# Nanobody replacements against a polymerase beta nucleotidyltransferase domain-containing protein

The target, a polymerase beta nucleotidyltransferase domain-containing protein from the Patescibacteria group: MANNKLYDQIKTIFKKEPEILTAYVIGSTVTKKTTAESDFDLVVVVRNKRIMDSNKVYELVKHLNFPKDLDLSTVDKTSSPIFLFQIITKGELIYEKSRRDKNNFEAFTIHNYYDTAYIRNTYNKFLKDKLAPYAN

The starting nanobody binder, numbered sequentially along its chain: QVQLVQSGGGLVQAGGSLRLSCAASVRDDDLILMGWYRQAPGKQRELVADIAADGNARYADSGKGRFTISRDNAKNTVYLQMNRLKPEDTAVYYCHAVRSGRGLSEAWGQGTQVTVSS

The two are predicted to dock like this:
């Protein structure tokens, strides 16, 4: 109930921004935080984070009443393939500029995740043999 | 939920061509990827090609330059044009789709045999 007003406010703000494509709320399994319930973890997907960076996104939303401390991340197609994949598989979508934009981002993320899987699997095997495990 | 119905395939001589088709049973905007995998006897299923709703396509190296994937979004149908076929292309070809709603789900077609004789 309380989140409906916040999500509507975010949607209203973000729809005015051509650079903002989607936004997700993520939980502790993605953030790897020890006190996972202490933050409101918002991930904002932009076309180009050199143009729409985290500071600019923060300025857009800083006046809103978040139920917890805001932890804001801004990502684009150059961000970590693993993190992007976790966002789309485990995150709650709260904003999309269009269905096409959401679908294009998610399709790209799946392609990028699997296109880089060989590199990750080789690296993870090396770490397991020598050092601490690397998460896939 | 999503049913994928394949058509095409069969027996062809080396150097020949085939066109595979795959139609999805649903008509919605959430089919974010459609494509083709293949599996030869004793081998693991491998990607052949896939294509996003915006037309962005990816190809495995084995068919690059010989295979073309295309998509008709109005019909939720994907096509694979396979030219200059080789005996090593012999496999069962499976249509694959990824649907995005409240999370990701996938569907597979029934498979169609492609046999390339020398």
């Amino acid at each position: 109930m309380a989140n409906n007003k916040l999500y509507d406010q975010i949607k209203t703000i973000f729809k005015k921004e051509p650079e903002i494509l989607t936004a997700y709320v993520i939980g502790s399994t993605v953030t790897k935080k020890t006190t996972a319930e202490s933050d409101f973890d918002l991930v904002v997907v932009v076309r180009n984070k050199r143009i729409m960076d985290s500071n600019k996104v923060y300025e857009l939303v800083k006046h809103l009443n978040f139920p917890k401390d805001l932890d804001l991340s801004t990502v684009d197609k150059t961000s970590s393939p693993i993190f992007l994949f976790q966002i789309i598989t485990k995150g709650e979508l709260i904003y999309e500029k269009s269905r096409r934009d959401k679908n294009n981002f998610e399709a790209f993320t799946i392609h990028n995740y699997y296109d880089t899987a060989y590199i990750r699997n080789t690296y993870n095997k090396f770490l397991k043999d020598k050092l601490a495990p690397y998460a896939n | 939920q999503v049913q994928l119905v394949q058509s095409g395939g069969g027996l062809v001589q080396a150097g020949g061509s085939l066109r595979l088709s795959c139609a999805a049973s649903v008509r919605d905007d959430d089919l974010i990827l459609m494509g083709w995998y293949r599996q030869a006897p004793g081998k693991q299923r491998e990607l052949v090609a896939d294509i996003a709703a915006d037309g962005n396509a990816r190809y495995a190296d084995s068919g690059k330059g010989r295979f073309t994937i295309s998509r008709d979004n109005a019909k939720n149908t994907v096509y694979l044009q396979m030219n200059r076929l080789k005996p090593e292309d012999t496999a069962v070809y499976y249509c694959h789709a990824v649907r995005s709603g409240r999370g990701l789900s996938e569907a597979w077609g029934q498979g169609t045999q492609v046999t390339v004789s020398s």

All structures and binding effects here are computational predictions, not laboratory measurements.

## Round 1: Asp54Glu

In this model, Asp54Glu appears to leave the binder no better or worse at binding than the starting design, which remains the reference, meaning the best design so far. Both acids at this CDR2 position only graze target Asn104, so the longer side chain gains nothing evident.

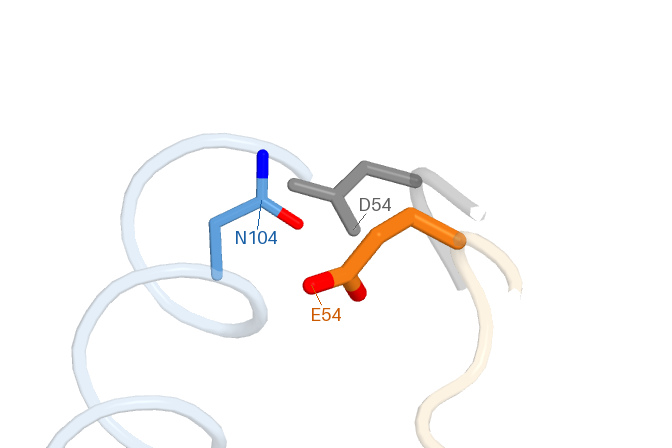
Asp54Glu near target Asn104, with the old side chain gray, the new one orange and target residues blue. Each close-up shows one of several predicted models, with close polar atoms joined by dashes; some don't hold up in repeat predictions, and the text doesn't count them.

## Round 2: Ile32Phe

Ile32Phe is predicted to hurt binding severely. In CDR1, Ile32 rests against Asn103 and Glu106 on a target helix. The variant has no dependable pose, but a rigid aromatic ring may fit poorly in that space.

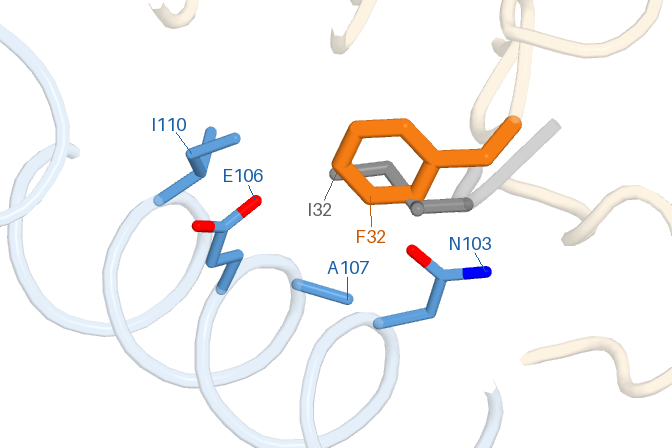
Ile32Phe with target Asn103, Glu106, Ala107 and Ile110.

## Round 3: Asp30Asn and Asp50Glu

For Asp30Asn with Asp50Glu, the predicted verdict is detrimental. In the reference, CDR1's Asp30 forms a salt bridge with target Arg99, and CDR2's Asp50 hydrogen-bonds to target His111. One replacement removes a charge and the other lengthens a side chain. The variant cannot be placed confidently, and neither change can be blamed individually.

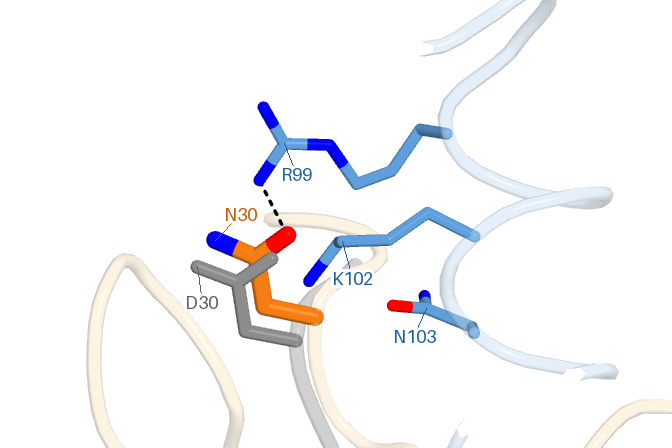
Asp30Asn with target Arg99, Lys102 and Asn103.

## Round 4: Ile32Thr and Val98Ile

Together, Ile32Thr and Val98Ile appear to leave the binder worse at binding in the model. Threonine puts a smaller, polar group where Ile32 meets target Asn103 and Glu106, while isoleucine enlarges a CDR3 residue that only brushes target Ile110. No reliable pose emerges, and the two effects cannot be separated.

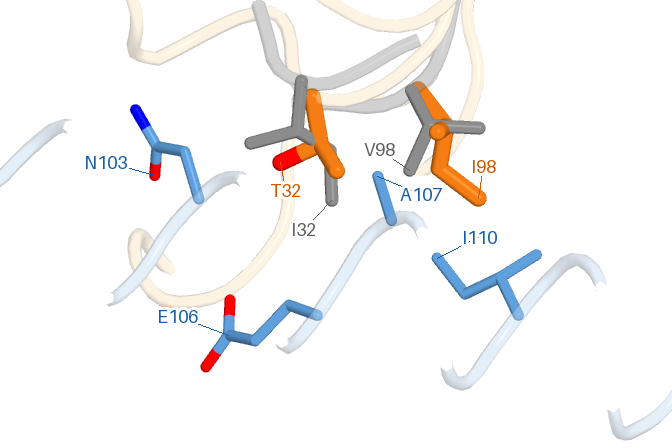
Ile32Thr and Val98Ile laid onto the reference pose, with target Asn103, Glu106, Ala107 and Ile110.

## Round 5: Ser100Ile

Ser100Ile seems neutral for predicted binding. In CDR3, Ser100 hydrogen-bonds to target Lys102 and Glu106, whereas isoleucine lies against target Ile88 and Ile110 in a shifted pose. Binder Leu104 exchanges target Ile88 for Phe85, and binder Arg58 loses its hydrogen bond to target His111. New hydrophobic contact may roughly repay the lost polar bonds. The reference stands.

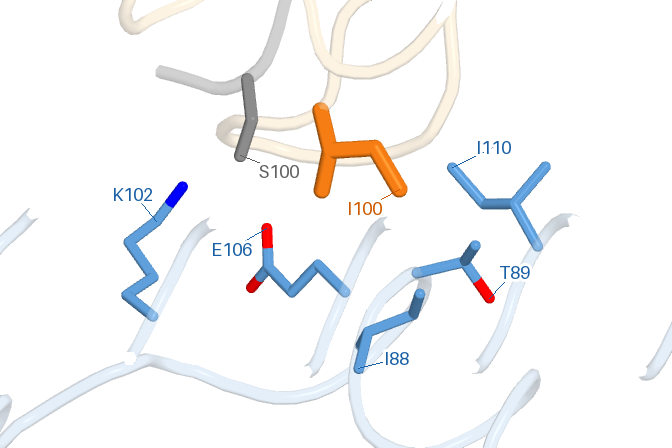
Ser100Ile with target Ile88, Thr89, Lys102, Glu106 and Ile110.

## Round 6: Ile32Thr

For Ile32Thr alone, the computed verdict is strongly detrimental, again without a trustworthy pose. Threonine is branched like isoleucine, but its hydroxyl is costly to bury without a partner. The contact with target Asn103 and Glu106 probably needs a nonpolar side chain, since even polar residues offer carbon atoms to pack against.

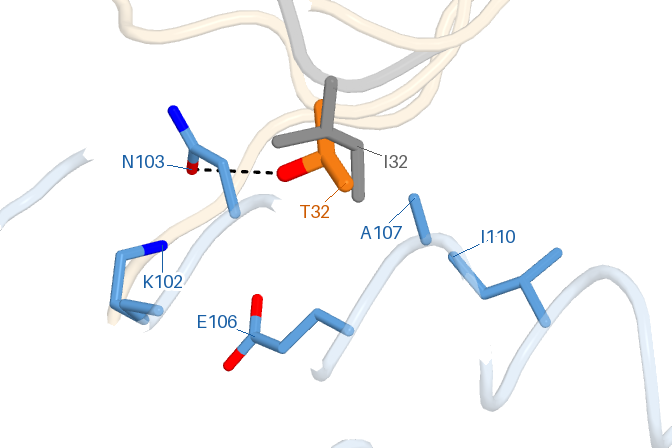
Ile32Thr with target Lys102, Asn103, Glu106, Ala107 and Ile110.

## Round 7: Ala53Glu

In this model, Ala53Glu appears to make the binder better at binding, and the variant becomes the reference. Ala53 in CDR2 has no steady contact, but glutamate reaches far enough to form a salt bridge with target Arg99 and a hydrogen bond with target Asn103. These new bonds plausibly explain the gain.

Nearby, binder Asp30 moves its salt bridge from target Arg99 to Lys102, and binder Asp29 gains packing and a backbone hydrogen bond with that arginine. Binder Arg58 loses its hydrogen bond to target His111.

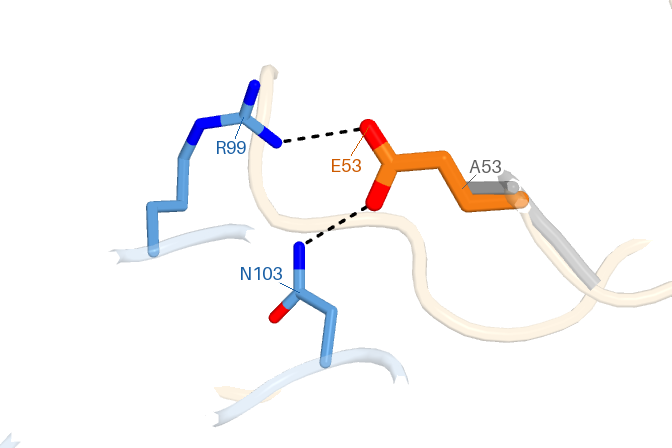
Ala53Glu with target Arg99 and Asn103.

## Round 8: Asp54Ser and Ser100Trp

Asp54Ser with Ser100Trp is predicted to hurt binding badly. Binder Asp54 scarcely meets target Asn104, while binder Ser100 bonds to target Lys102 and Glu106. Tryptophan's bulk is therefore the likelier culprit, though the paired change and uncertain pose leave that unproven.

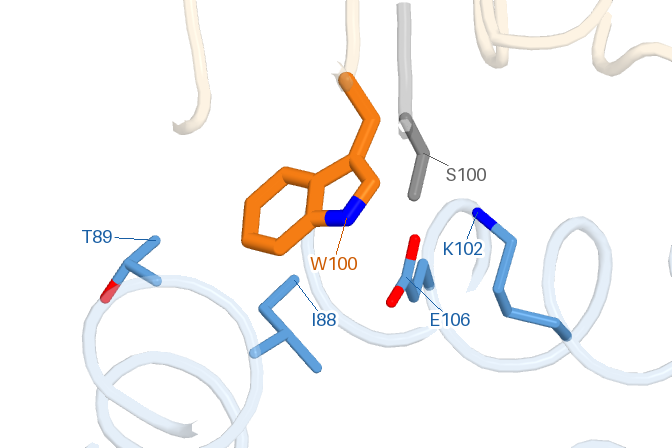
Ser100Trp with target Ile88, Thr89, Lys102 and Glu106.

## Round 9: Ser100Thr

The predicted verdict on Ser100Thr is strongly detrimental. Threonine hydrogen-bonds to and packs against target Glu106 but loses serine's bonds to target Lys102. The pose shifts, and binder Asp30 also loses its salt bridge to that lysine. Meanwhile, binder Ile32 and Leu104 gain contact with target Ile110, and the leucine also meets target Phe85.

Releasing the lysine may contribute, but isoleucine at this position gave up serine's bonds without a net penalty. The contacts do not fully explain so large a drop.

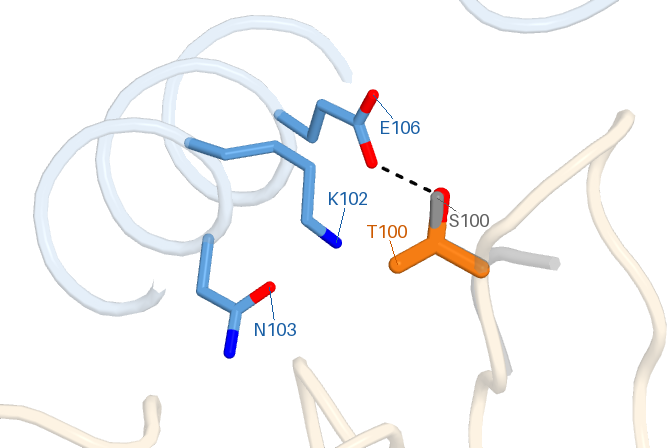
Ser100Thr with target Lys102, Asn103 and Glu106, the old binder laid onto the new pose.

## Round 10: Arg58Tyr

Arg58Tyr appears to leave the modelled binder better at binding, and it is carried forward alongside Glu53. In CDR2, Arg58 lies against target His111. Tyrosine keeps that contact, extends it to target Tyr114 and hydrogen-bonds to target Asp115. A flat ring with a polar tip seems well suited to these two aromatic residues and their acidic neighbor.

Target Tyr114 also gains packing from binder Leu47 and a hydrogen bond from binder Asp50. Target Arg99 regains its salt bridge with binder Asp30, while losing the one with binder Glu53 and the bond to binder Asp29's backbone.

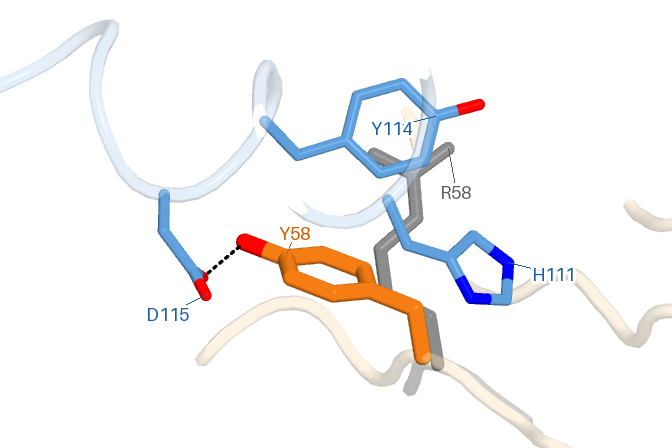
Arg58Tyr with target His111, Tyr114 and Asp115.

## Round 11: Leu33Val and Leu104Asn

Leu33Val with Leu104Asn seems to hurt predicted binding greatly, leaving no credible pose. CDR1's Leu33 covers target Ala107, Ile110 and His111, and CDR3's Leu104 sits against target Ile88 and Thr89. Shortening one leucine and making the other polar could weaken both patches, but their shares are unknown.

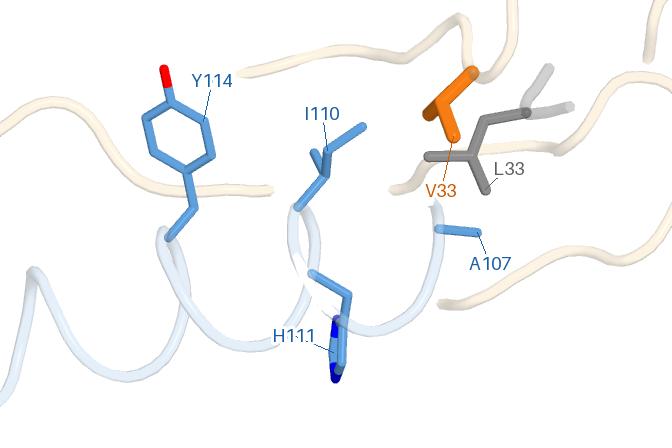
Leu33Val with target Ala107, Ile110, His111 and Tyr114.

## Round 12: Ile32Val

For Ile32Val, the computed verdict is inconsequential, so the reference keeps isoleucine. Valine preserves the contacts with target Asn103 and Glu106 and adds Ala107. It has nearly the shape of threonine, which suggests that polarity, more than small size, caused the loss in round 6.

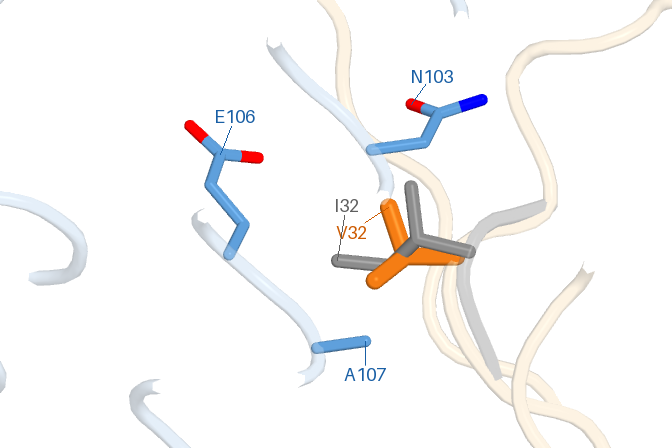
Ile32Val with target Asn103, Glu106 and Ala107, the old binder laid onto the new pose.

## Round 13: Asp30Glu and Tyr58Phe

In this model, Asp30Glu with Tyr58Phe appears to leave the binder worse at binding. Glu30 keeps aspartate's charge but loses the salt bridge to target Arg99 and finds no steady partner. Phe58 packs against target His111, Tyr114 and Asp115, but has no hydroxyl to bond to that aspartate. Either loss could matter.

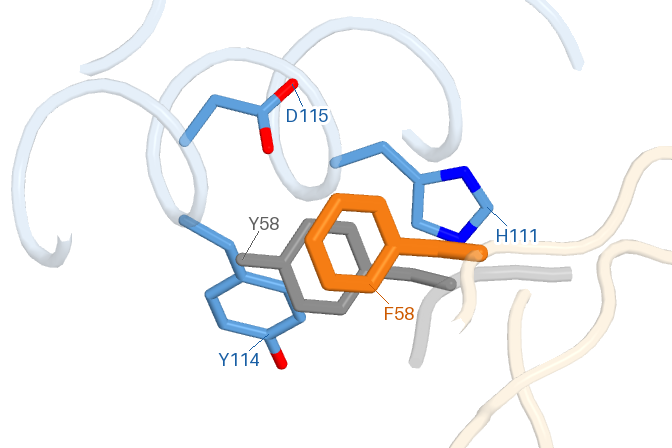
Tyr58Phe with target His111, Tyr114 and Asp115.

## Round 14: Leu104Asp

Leu104Asp is predicted to damage binding severely, and the variant has no convincing pose. Leucine offers a nonpolar surface to target Ile88 and Thr89, where a charged carboxylate would probably shed water for little return. This also fits the result of round 11, which put polar asparagine here.

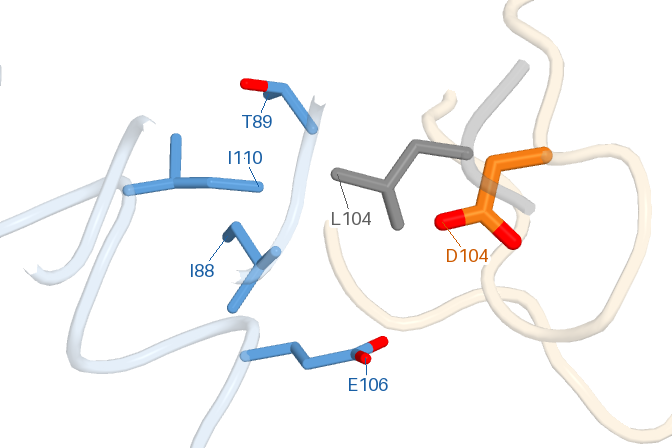
Leu104Asp laid onto the reference pose, with target Ile88, Thr89, Glu106 and Ile110.

## Round 15: Tyr58Lys

The predicted verdict on Tyr58Lys is detrimental. Lysine still touches target His111 and forms a salt bridge with target Asp115, but it gives up the packing on target Tyr114. That tyrosine also swaps hydrogen-bond partners, from binder Asp50 to binder Tyr37. As with arginine, a flexible positive side chain seems to offer less here than tyrosine's ring.

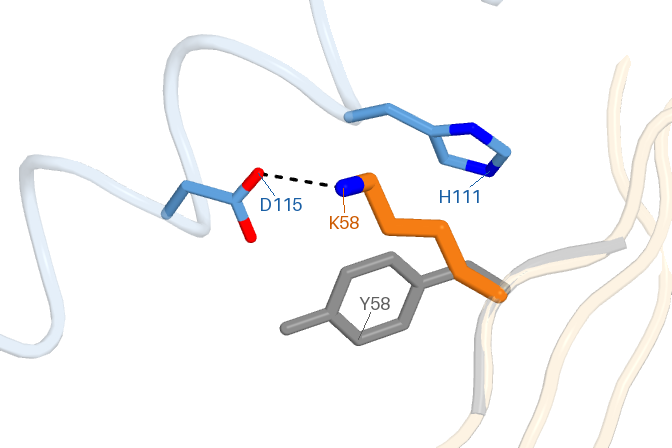
Tyr58Lys with target His111 and Asp115, the old binder laid onto the new pose.

## Round 16: Asp30Asn and Gly103Arg

Asp30Asn with Gly103Arg appears to improve modelled binding, and both enter the reference. Asn30 trades aspartate's salt bridge with target Arg99 for a hydrogen bond to target Lys102. In CDR3, Gly103 has no steady contact, whereas arginine reaches the backbone of target Lys90 with a hydrogen bond.

Target Arg99 again bonds to binder Glu53 and the backbone of binder Asp29. Binder Arg102 gains packing on target Glu92, while binder Ser100 loses its backbone bond to target Lys102. Neither replacement is tested alone, so the credit belongs to the pair.

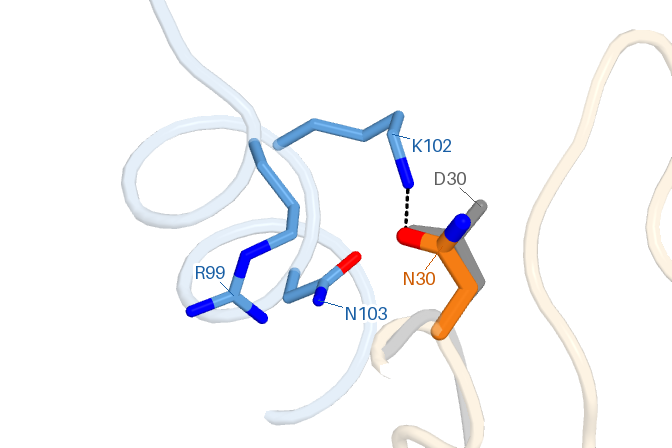
Asp30Asn with target Arg99, Lys102 and Asn103, the old binder laid onto the new pose.

## What this target wants from a binder

The best design carries Asp30Asn, Ala53Glu, Arg58Tyr and Gly103Arg. It has a confidently modelled interface and is predicted to bind far better than the start.

Final sequence: QVQLVQSGGGLVQAGGSLRLSCAASVRDDNLILMGWYRQAPGKQRELVADIAEDGNAYYADSGKGRFTISRDNAKNTVYLQMNRLKPEDTAVYYCHAVRSGRRLSEAWGQGTQVTVSS

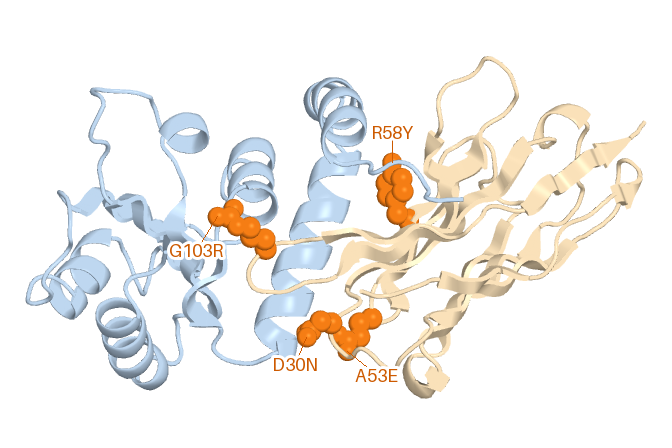
The final complex, with the target pale blue, the binder pale orange and side chains that differ from the start as orange spheres.

Along the target helix from Arg99 to Asp115, the predictions favor polar partners at one end, nonpolar packing in the middle and an aromatic ring at the other end. Binder Glu53, Asn30 and the backbone of Asp29 engage target Arg99, Lys102 and Asn103. Position 32 suits isoleucine or valine, beside Leu33 on target Ala107, Ile110 and His111. Position 58 favors tyrosine against target His111 and Tyr114, supported by binder Asp50 and Leu47, although its bond to target Asp115 is absent from the final model.

In CDR3, the predictions favor leucine at 104 against target Ile88 and Thr89, and serine at 100 for target Lys102 and Glu106, with isoleucine a comparable alternative in a shifted pose. Binder Arg103 reaches the backbone of target Lys90. Binder Arg102 forms a salt bridge with target Glu92 and a backbone bond with target Leu93, while framework Arg45 and Trp108 meet target Tyr134, though these last three binder positions are untested.

The predictions argue against phenylalanine or threonine at 32, lysine or arginine at 58, threonine at 100 and aspartate at 104. Tryptophan at 100, valine at 33, asparagine at 104 and glutamate at 30 or 50 are also suspect, but only on the evidence of paired replacements.